A tryptophan in a surface loop is the most distinctive residue of this site on bacterial thioredoxin peroxidase, where it lies among other loop residues and short stretches of helix. The binder is a helical miniprotein of 91 residues.

Target sequence: MPFTFKKKLKVGSKAPDFALPSHLGGKIRLSDFKGKKNVLLAFYPMDWTTICTNQIPSYEQELQRFERFNTQVLSISVDSVPCHQNWQKTLGGITYPMLADNSPHGEVSRRYGVLTESDYSDRVVFIIDKEGIIRFIDQIGVKNIPDNSHIFEQLAIINRQ

Starting binder sequence: QSLSKRLKKVFKENKEILKNSPMPVLKEIFKAKREKVKEKLEEEDGDDDDEEEKLFFKIIYSMNKVMEDQLEQGAPRKDLIKYFEILIKLN

The two are predicted to dock like this:
Amino acid sequence: MPFTFKKKLKVGSKAPDFALPSHLGGKIRLSDFKGKKNVLLAFYPMDWTTICTNQIPSYEQELQRFERFNTQVLSISVDSVPCHQNWQKTLGGITYPMLADNSPHGEVSRRYGVLTESDYSDRVVFIIDKEGIIRFIDQIGVKNIPDNSHIFEQLAIINRQ
Amino acid sequence: QSLSKRLKKVFKENKEILKNSPMPVLKEIFKAKREKVKEKLEEEDGDDDDEEEKLFFKIIYSMNKVMEDQLEQGAPRKDLIKYFEILIKLN
Repeated sequence: MPFTFKKKLKVGSKAPDFALPSHLGGKIRLSDFKGKKNVLLAFYPMDWTTICTNQIPSYEQELQRFERFNTQVLSISVDSVPCHQNWQKTLGGITYPMLADNSPHGEVSRRYGVLTESDYSDRVVFIIDKEGIIRFIDQIGVKNIPDNSHIFEQLAIINRQ
Repeated sequence: QSLSKRLKKVFKENKEILKNSPMPVLKEIFKAKREKVKEKLEEEDGDDDDEEEKLFFKIIYSMNKVMEDQLEQGAPRKDLIKYFEILIKLN
């Protein structure tokens, strides 16, 4: 690759900022949450697939718990806004922002080091604190089922600080 | 059949439709598939519903709608075929 953004993010890194369109309309900018909320940033490969069909509604089912930890959920894939809009209807409605990383294709996924060679995002979850610092990275992998208990364990640690 | 196996079968069928059908009729093929699935959803709308079965048909309905819209917007056949190749492998 003659050009690459292959710097791996680690716990303690500043989360790269972005602004992406949401299936709810408008754009969501990560830095708008600084000083206000923690962010759960969940990258996943593509809409329609079985693991994603379980993963994405699981965050909706836990939204009250995320709110109790003062945490905004954001999901990201390379699918378009219309694709997110149609798919989330089949899931019973998703009220947290599903972000479209498709223009330019996979740019935010690349900056986070999670864009695969097949031009979709790996399944990776980040927790970003109110200062914009990455506190947790769960490298779940495209074929693996997420375990949300790890997320809440980490939010509890962050909340005690 | 599990949801995963059923979805994979649909992804394979859609790939084959895209590979084997004339470009001018593709939109109407996906529209007809969506309308057939809509009839199934209306038949299943009662108190004997299987939640996984409902989910499967809702997914297929919405996917066919996205395909119709992509074809109307002039998405290249090659890109749509690759899209389903990726979905087959992921699923």

All structures and effects described here are model predictions, and none has been checked by experiment. Each variant is made from the template, the best design up to that point, and is compared with it.

The first edit is Met63 to Leu, in binder helix 3, where the methionine rests against the target's Trp48. The variant is predicted to bind the target about as well, and the template is unchanged. Leucine keeps the contact, which suggests that either hydrophobic side chain can cover this part of the indole ring.

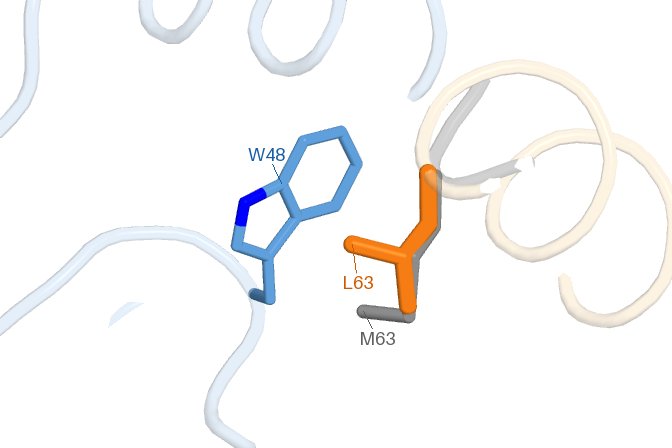
Met63 to Leu beside Trp48, with the old side chain in gray, the new one in orange and the target's residues in blue. Here and below, any dashes link polar atoms that lie close in one sampled model; the text follows the consensus of the predictions, so the two can differ.

Lys65, also in helix 3, only grazes the target's Asn86. Changing Lys65 to Met leaves predicted binding as it was, so the lysine stays. Methionine makes the same marginal contact, and the positive charge appears to matter little here.

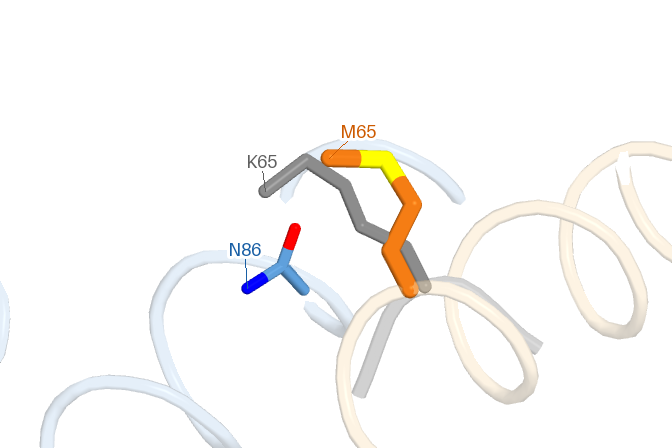
Lys65 to Met, with the target's Asn86.

Leu3 to Asn puts a polar side chain in helix 1, at a position that lightly brushes the target's Thr50. The computed strength of binding persists, and the edit is not kept. Asn3 has no steady contact with the target. Elsewhere, binder Lys82 gains a salt bridge to the target's Asp119 and binder Tyr83 a hydrogen bond to its Asp79, without a net benefit.

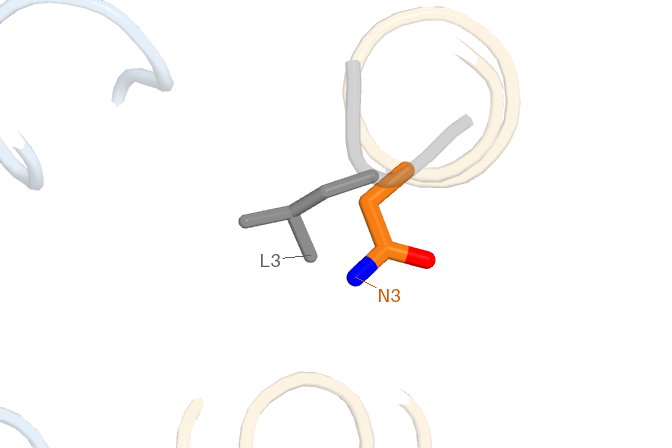
Leu3 to Asn, with no target residue near enough to be drawn.

Leu55 to Phe and Lys58 to Tyr are made together in helix 3. The leucine skims the target's Thr53 and Thr90, and the lysine lies against Thr90. The double variant is predicted to bind about as well and is set aside. Phe55 sits more firmly on both threonines and Tyr58 spans the target's Lys89 and Thr90, while binder Ser62 loses its hydrogen bond to the backbone of Asn86. Gains and losses may cancel, but the two edits cannot be judged separately.

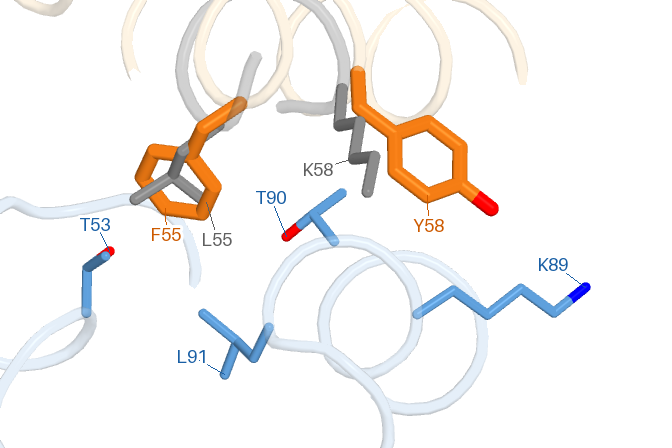
Leu55 to Phe and Lys58 to Tyr, with the target's Thr53, Lys89, Thr90 and Leu91.

Ser4 to Ile alters a helix 1 residue that sits against the target's Thr50. The edit reduces predicted binding, and the template retains serine. The variant has no reliably modelled position on the target, so its contacts cannot explain the loss. One possibility is that a bulky, branched side chain does not fit so close to Thr50.

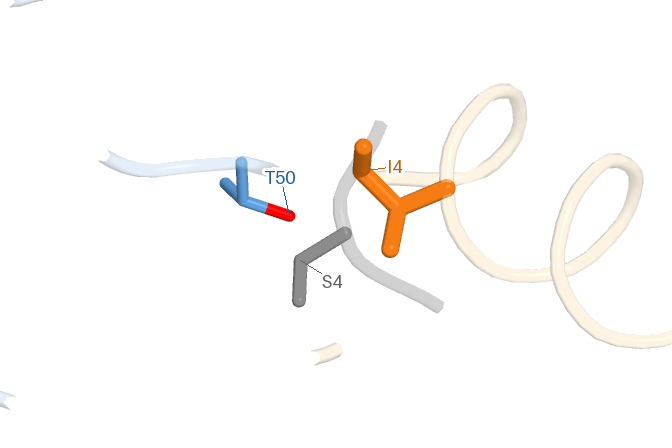
Ser4 to Ile, with the target's Thr50.

Val66 to Tyr enlarges a helix 3 residue that touches the target's Trp48 and Asn86. The predicted strength of binding grows greatly, and this variant becomes the template. Tyrosine keeps both contacts and extends to Pro82 and Cys83 on the adjoining target helix. Its ring probably covers nonpolar surface that valine is too short to reach, as aromatic faces pair well with proline. The gain comes even though binder Ser62 loses its packing and backbone hydrogen bond with Asn86.

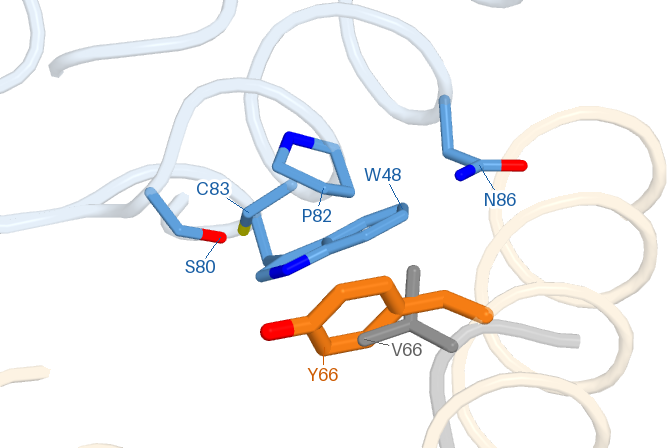
Val66 to Tyr, with the target's Trp48, Ser80, Pro82, Cys83 and Asn86.

Leu90 to Tyr changes a residue of binder helix 4 that nestles among the target's Pro45, Met46, Thr49 and Tyr120, with its backbone hydrogen-bonded to Lys143. The variant is predicted to bind the target worse and is discarded. Tyrosine reaches Val142 and forms a hydrogen bond with Thr116, but gives up Thr49 and the bond to Lys143. Binder Ile59 also loses touch with the target's Thr90. The ring probably suits this hollow less well than leucine, despite new contacts from binder Leu87 to Trp48 and binder Lys89 to Ser118.

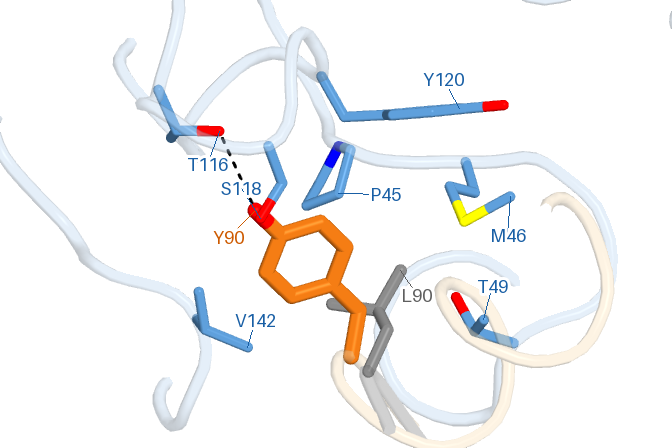
Leu90 to Tyr, with the target's Pro45, Met46, Thr49, Thr116, Tyr120 and Val142.

Leu90 to Phe places a ring without a hydroxyl in the same hollow, again replacing the leucine that touches Pro45, Met46, Thr49 and Tyr120. This edit also reduces predicted binding, and leucine remains. Like tyrosine, phenylalanine picks up Val142 while losing Thr49 and the backbone bond to Lys143. The shared pattern points to the size and flat shape of the ring, rather than the hydroxyl, as the likely difficulty.

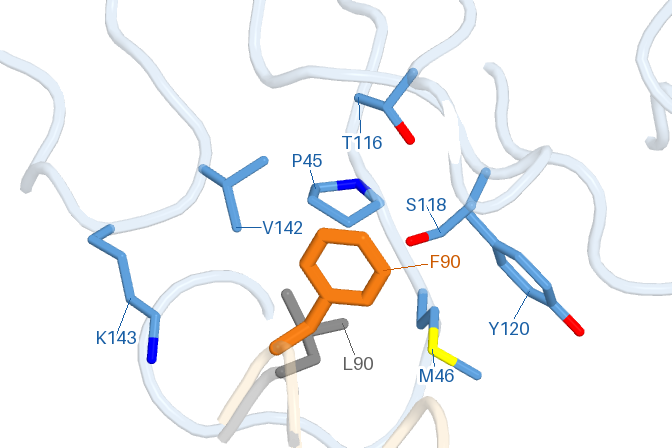
Leu90 to Phe, with the target's Pro45, Met46, Tyr120, Val142 and Lys143.

Lys65 to Ala removes most of the binder side chain that grazes the target's Asn86. The modelled strength of binding holds, and the template stays the same. Alanine is still in faint contact with Asn86, and binder Ser62 recovers its hydrogen bond to that residue's backbone. With lysine, methionine and alanine performing alike, position 65 seems to contribute little.

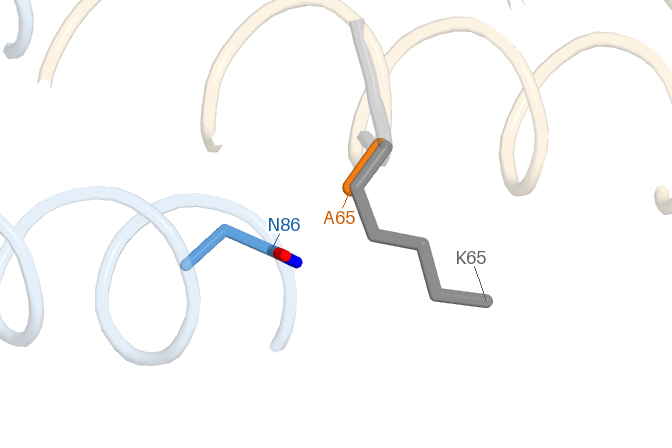
Lys65 to Ala, with the target's Asn86.

Lys58 to Arg and Ile59 to Thr are combined in helix 3. Both original residues touch the target's Thr90, and the isoleucine also meets Trp48. The variant is predicted to bind the target better, and both edits enter the template. Arg58 stays against Thr90 and adds a hydrogen bond to its backbone, while the smaller Thr59 contacts only Trp48. Arginine is well suited to reaching an exposed backbone carbonyl, which may explain the gain, but neither edit is tested alone and the credit belongs to the pair.

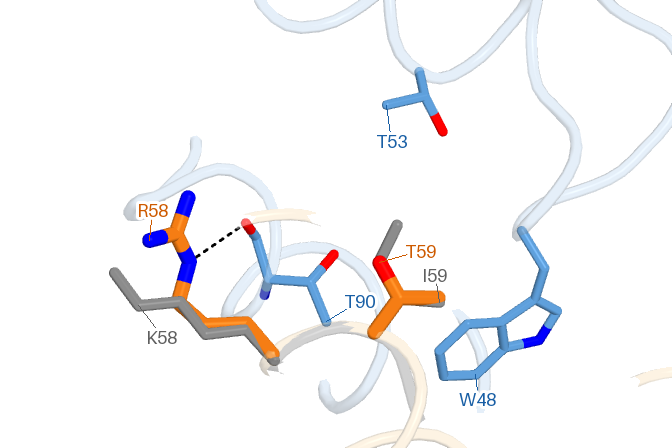
Lys58 to Arg and Ile59 to Thr, with the target's Trp48, Thr53 and Thr90.

Ser62 to Tyr replaces a small helix 3 residue that, in the current template, touches the target's Trp48 and Asn86. The edit boosts predicted binding and is carried forward. Tyr62 keeps these neighbors and also lies against the target's Lys89 and Thr90. Binder Leu7 now meets Thr50, and binder Leu55 settles against Thr90. The ring likely fills space that serine leaves open between the tryptophan and the target helix.

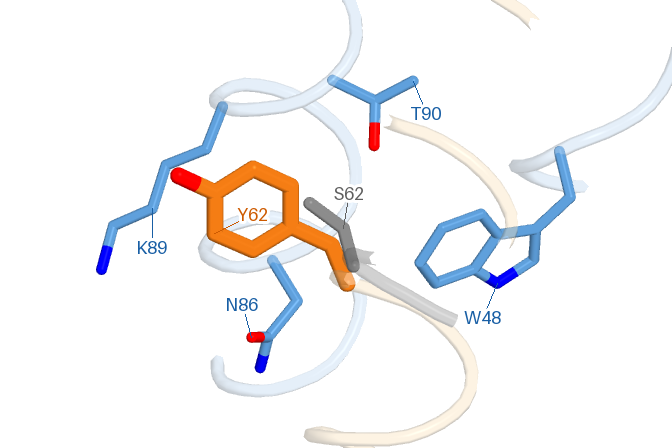
Ser62 to Tyr, with the target's Trp48, Asn86, Lys89 and Thr90.

Asp69 to Glu lengthens a helix 3 side chain that has no consistent contact with the target. The expected strength of binding persists, so aspartate is retained. Glutamate reaches far enough to form a hydrogen bond with the target's Asn86, while binder Lys65 comes close to the like-charged Lys89 of the target. The repulsion may offset the bond, or a bond so near the solvent may simply be worth little.

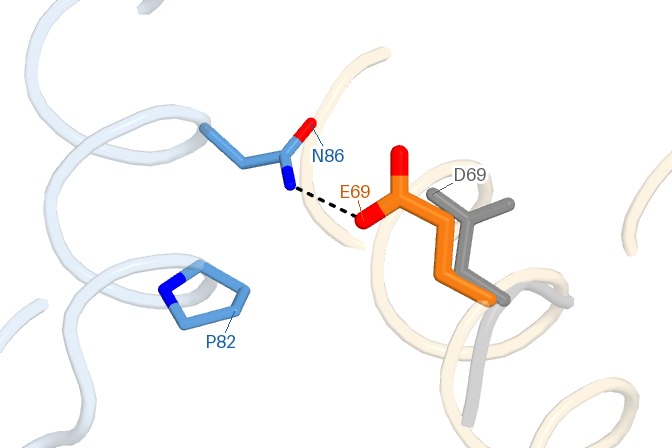
Asp69 to Glu, with the target's Pro82 and Asn86.

Leu3 to Phe introduces a ring at the helix 1 position that brushes the target's Thr50. The variant is predicted to bind about as well and is not adopted. Phenylalanine is just as peripheral as leucine. Binder Leu7 shifts from Thr50 to the target's Thr49, and binder Asn91 loses its contact with Thr49. Since asparagine is also tolerated, position 3 probably lies outside the working interface.

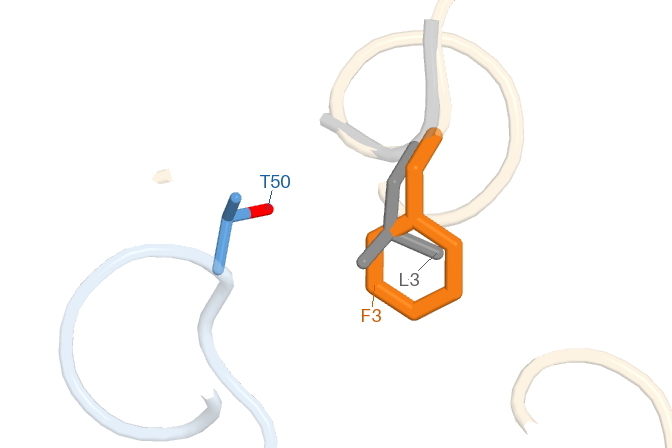
Leu3 to Phe, with the target's Thr50.

Tyr83 to His shortens a helix 4 residue that leans on the target's Met46 and forms a hydrogen bond with Trp48. The edit leaves predicted binding as it was, and tyrosine stays in the template. Histidine lacks the hydrogen bond and makes only glancing contact with the target's Met46, Asp79 and Cys83. The contacts do not explain why this costs so little, although the bond to Trp48 appears dispensable.

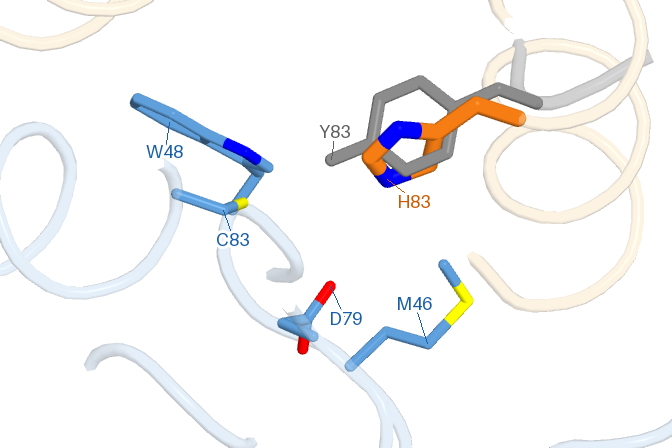
Tyr83 to His, with the target's Met46, Trp48, Asp79 and Cys83.

Tyr66 to Trp enlarges the helix 3 ring that touches the target's Trp48, Pro82, Cys83 and Asn86 and, in this template, is hydrogen-bonded to Ser80. The computed strength of binding is maintained, and the template keeps tyrosine. The new tryptophan holds Pro82, Cys83 and Asn86 but loses Trp48 and Ser80. Binder Tyr83 gains packing with Trp48 and a hydrogen bond to Asp79, while binder Tyr62 loses Thr90. Both aromatic residues reach Pro82 and Cys83, which supports that patch as the source of their advantage over valine.

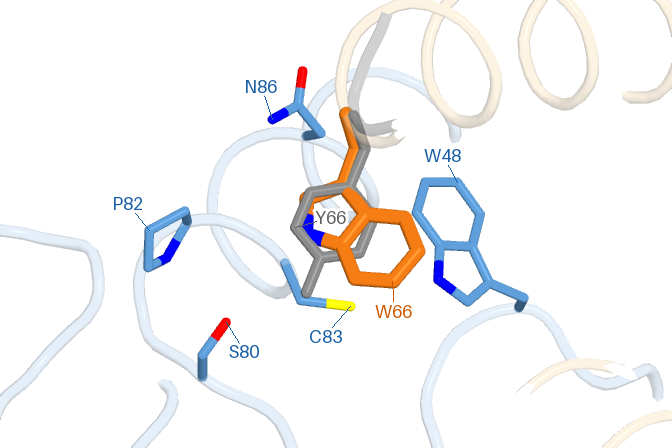
Tyr66 to Trp, with the target's Trp48, Ser80, Pro82, Cys83 and Asn86.

Asn91 to Glu changes the binder's C-terminal residue, which touches the target's Thr49 and forms hydrogen bonds with the side chain and backbone of Thr50. The variant is predicted to bind about as well, so asparagine remains. Glutamate preserves the hydrogen bonding but loses Thr49, and binder Leu7 loses Thr50. Keeping the polar link to Thr50 may matter more than which residue provides it.

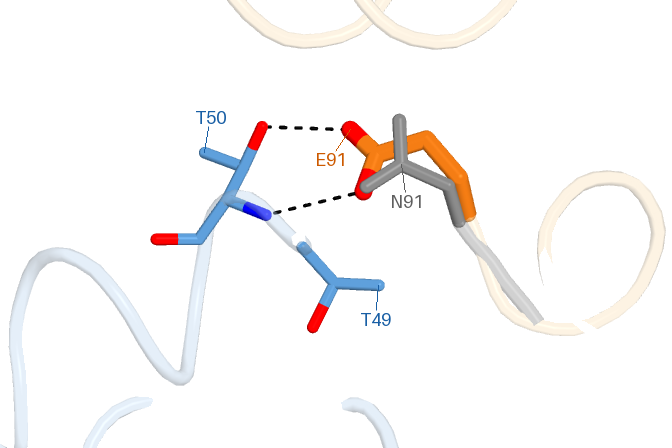
Asn91 to Glu, with the target's Thr49 and Thr50.

The best design carries Lys58 to Arg, Ile59 to Thr, Ser62 to Tyr and Val66 to Tyr, all in helix 3. It is predicted to bind far better than the starting design, and its interface is modelled with confidence.

Final binder sequence: QSLSKRLKKVFKENKEILKNSPMPVLKEIFKAKREKVKEKLEEEDGDDDDEEEKLFFRTIYYMNKYMEDQLEQGAPRKDLIKYFEILIKLN

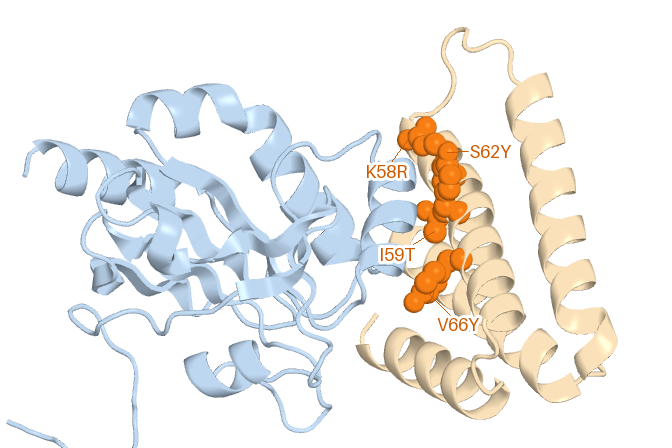
The whole final complex, with the target in pale blue, the binder in pale orange and the side chains that differ from the start as orange spheres.

The predictions favor a binder that surrounds the target's Trp48 and extends across the neighboring helix from Pro82 to Thr90. Binder position 66 does best with a large aromatic residue, tyrosine or tryptophan, that reaches Pro82 and Cys83. Position 62 favors tyrosine over serine, bridging Trp48 to Lys89 and Thr90, and Arg58 with Thr59 is favored as a pair beside Thr90. Phe11 and either methionine or leucine at position 63 supply further hydrophobic cover for Trp48.

On helix 4, the predictions favor leucine at binder position 90, in the hollow formed by the target's Pro45, Met46, Thr49 and Tyr120. Binder Ile86 and Leu87, which are not varied, lie against Met46, and position 91 accepts asparagine or glutamate as a hydrogen-bonding partner for Thr50. Positions 3, 65, 69 and 83 tolerate the edits tried without gaining from them. The changes to avoid are an aromatic ring at position 90 and isoleucine in place of the small serine at position 4.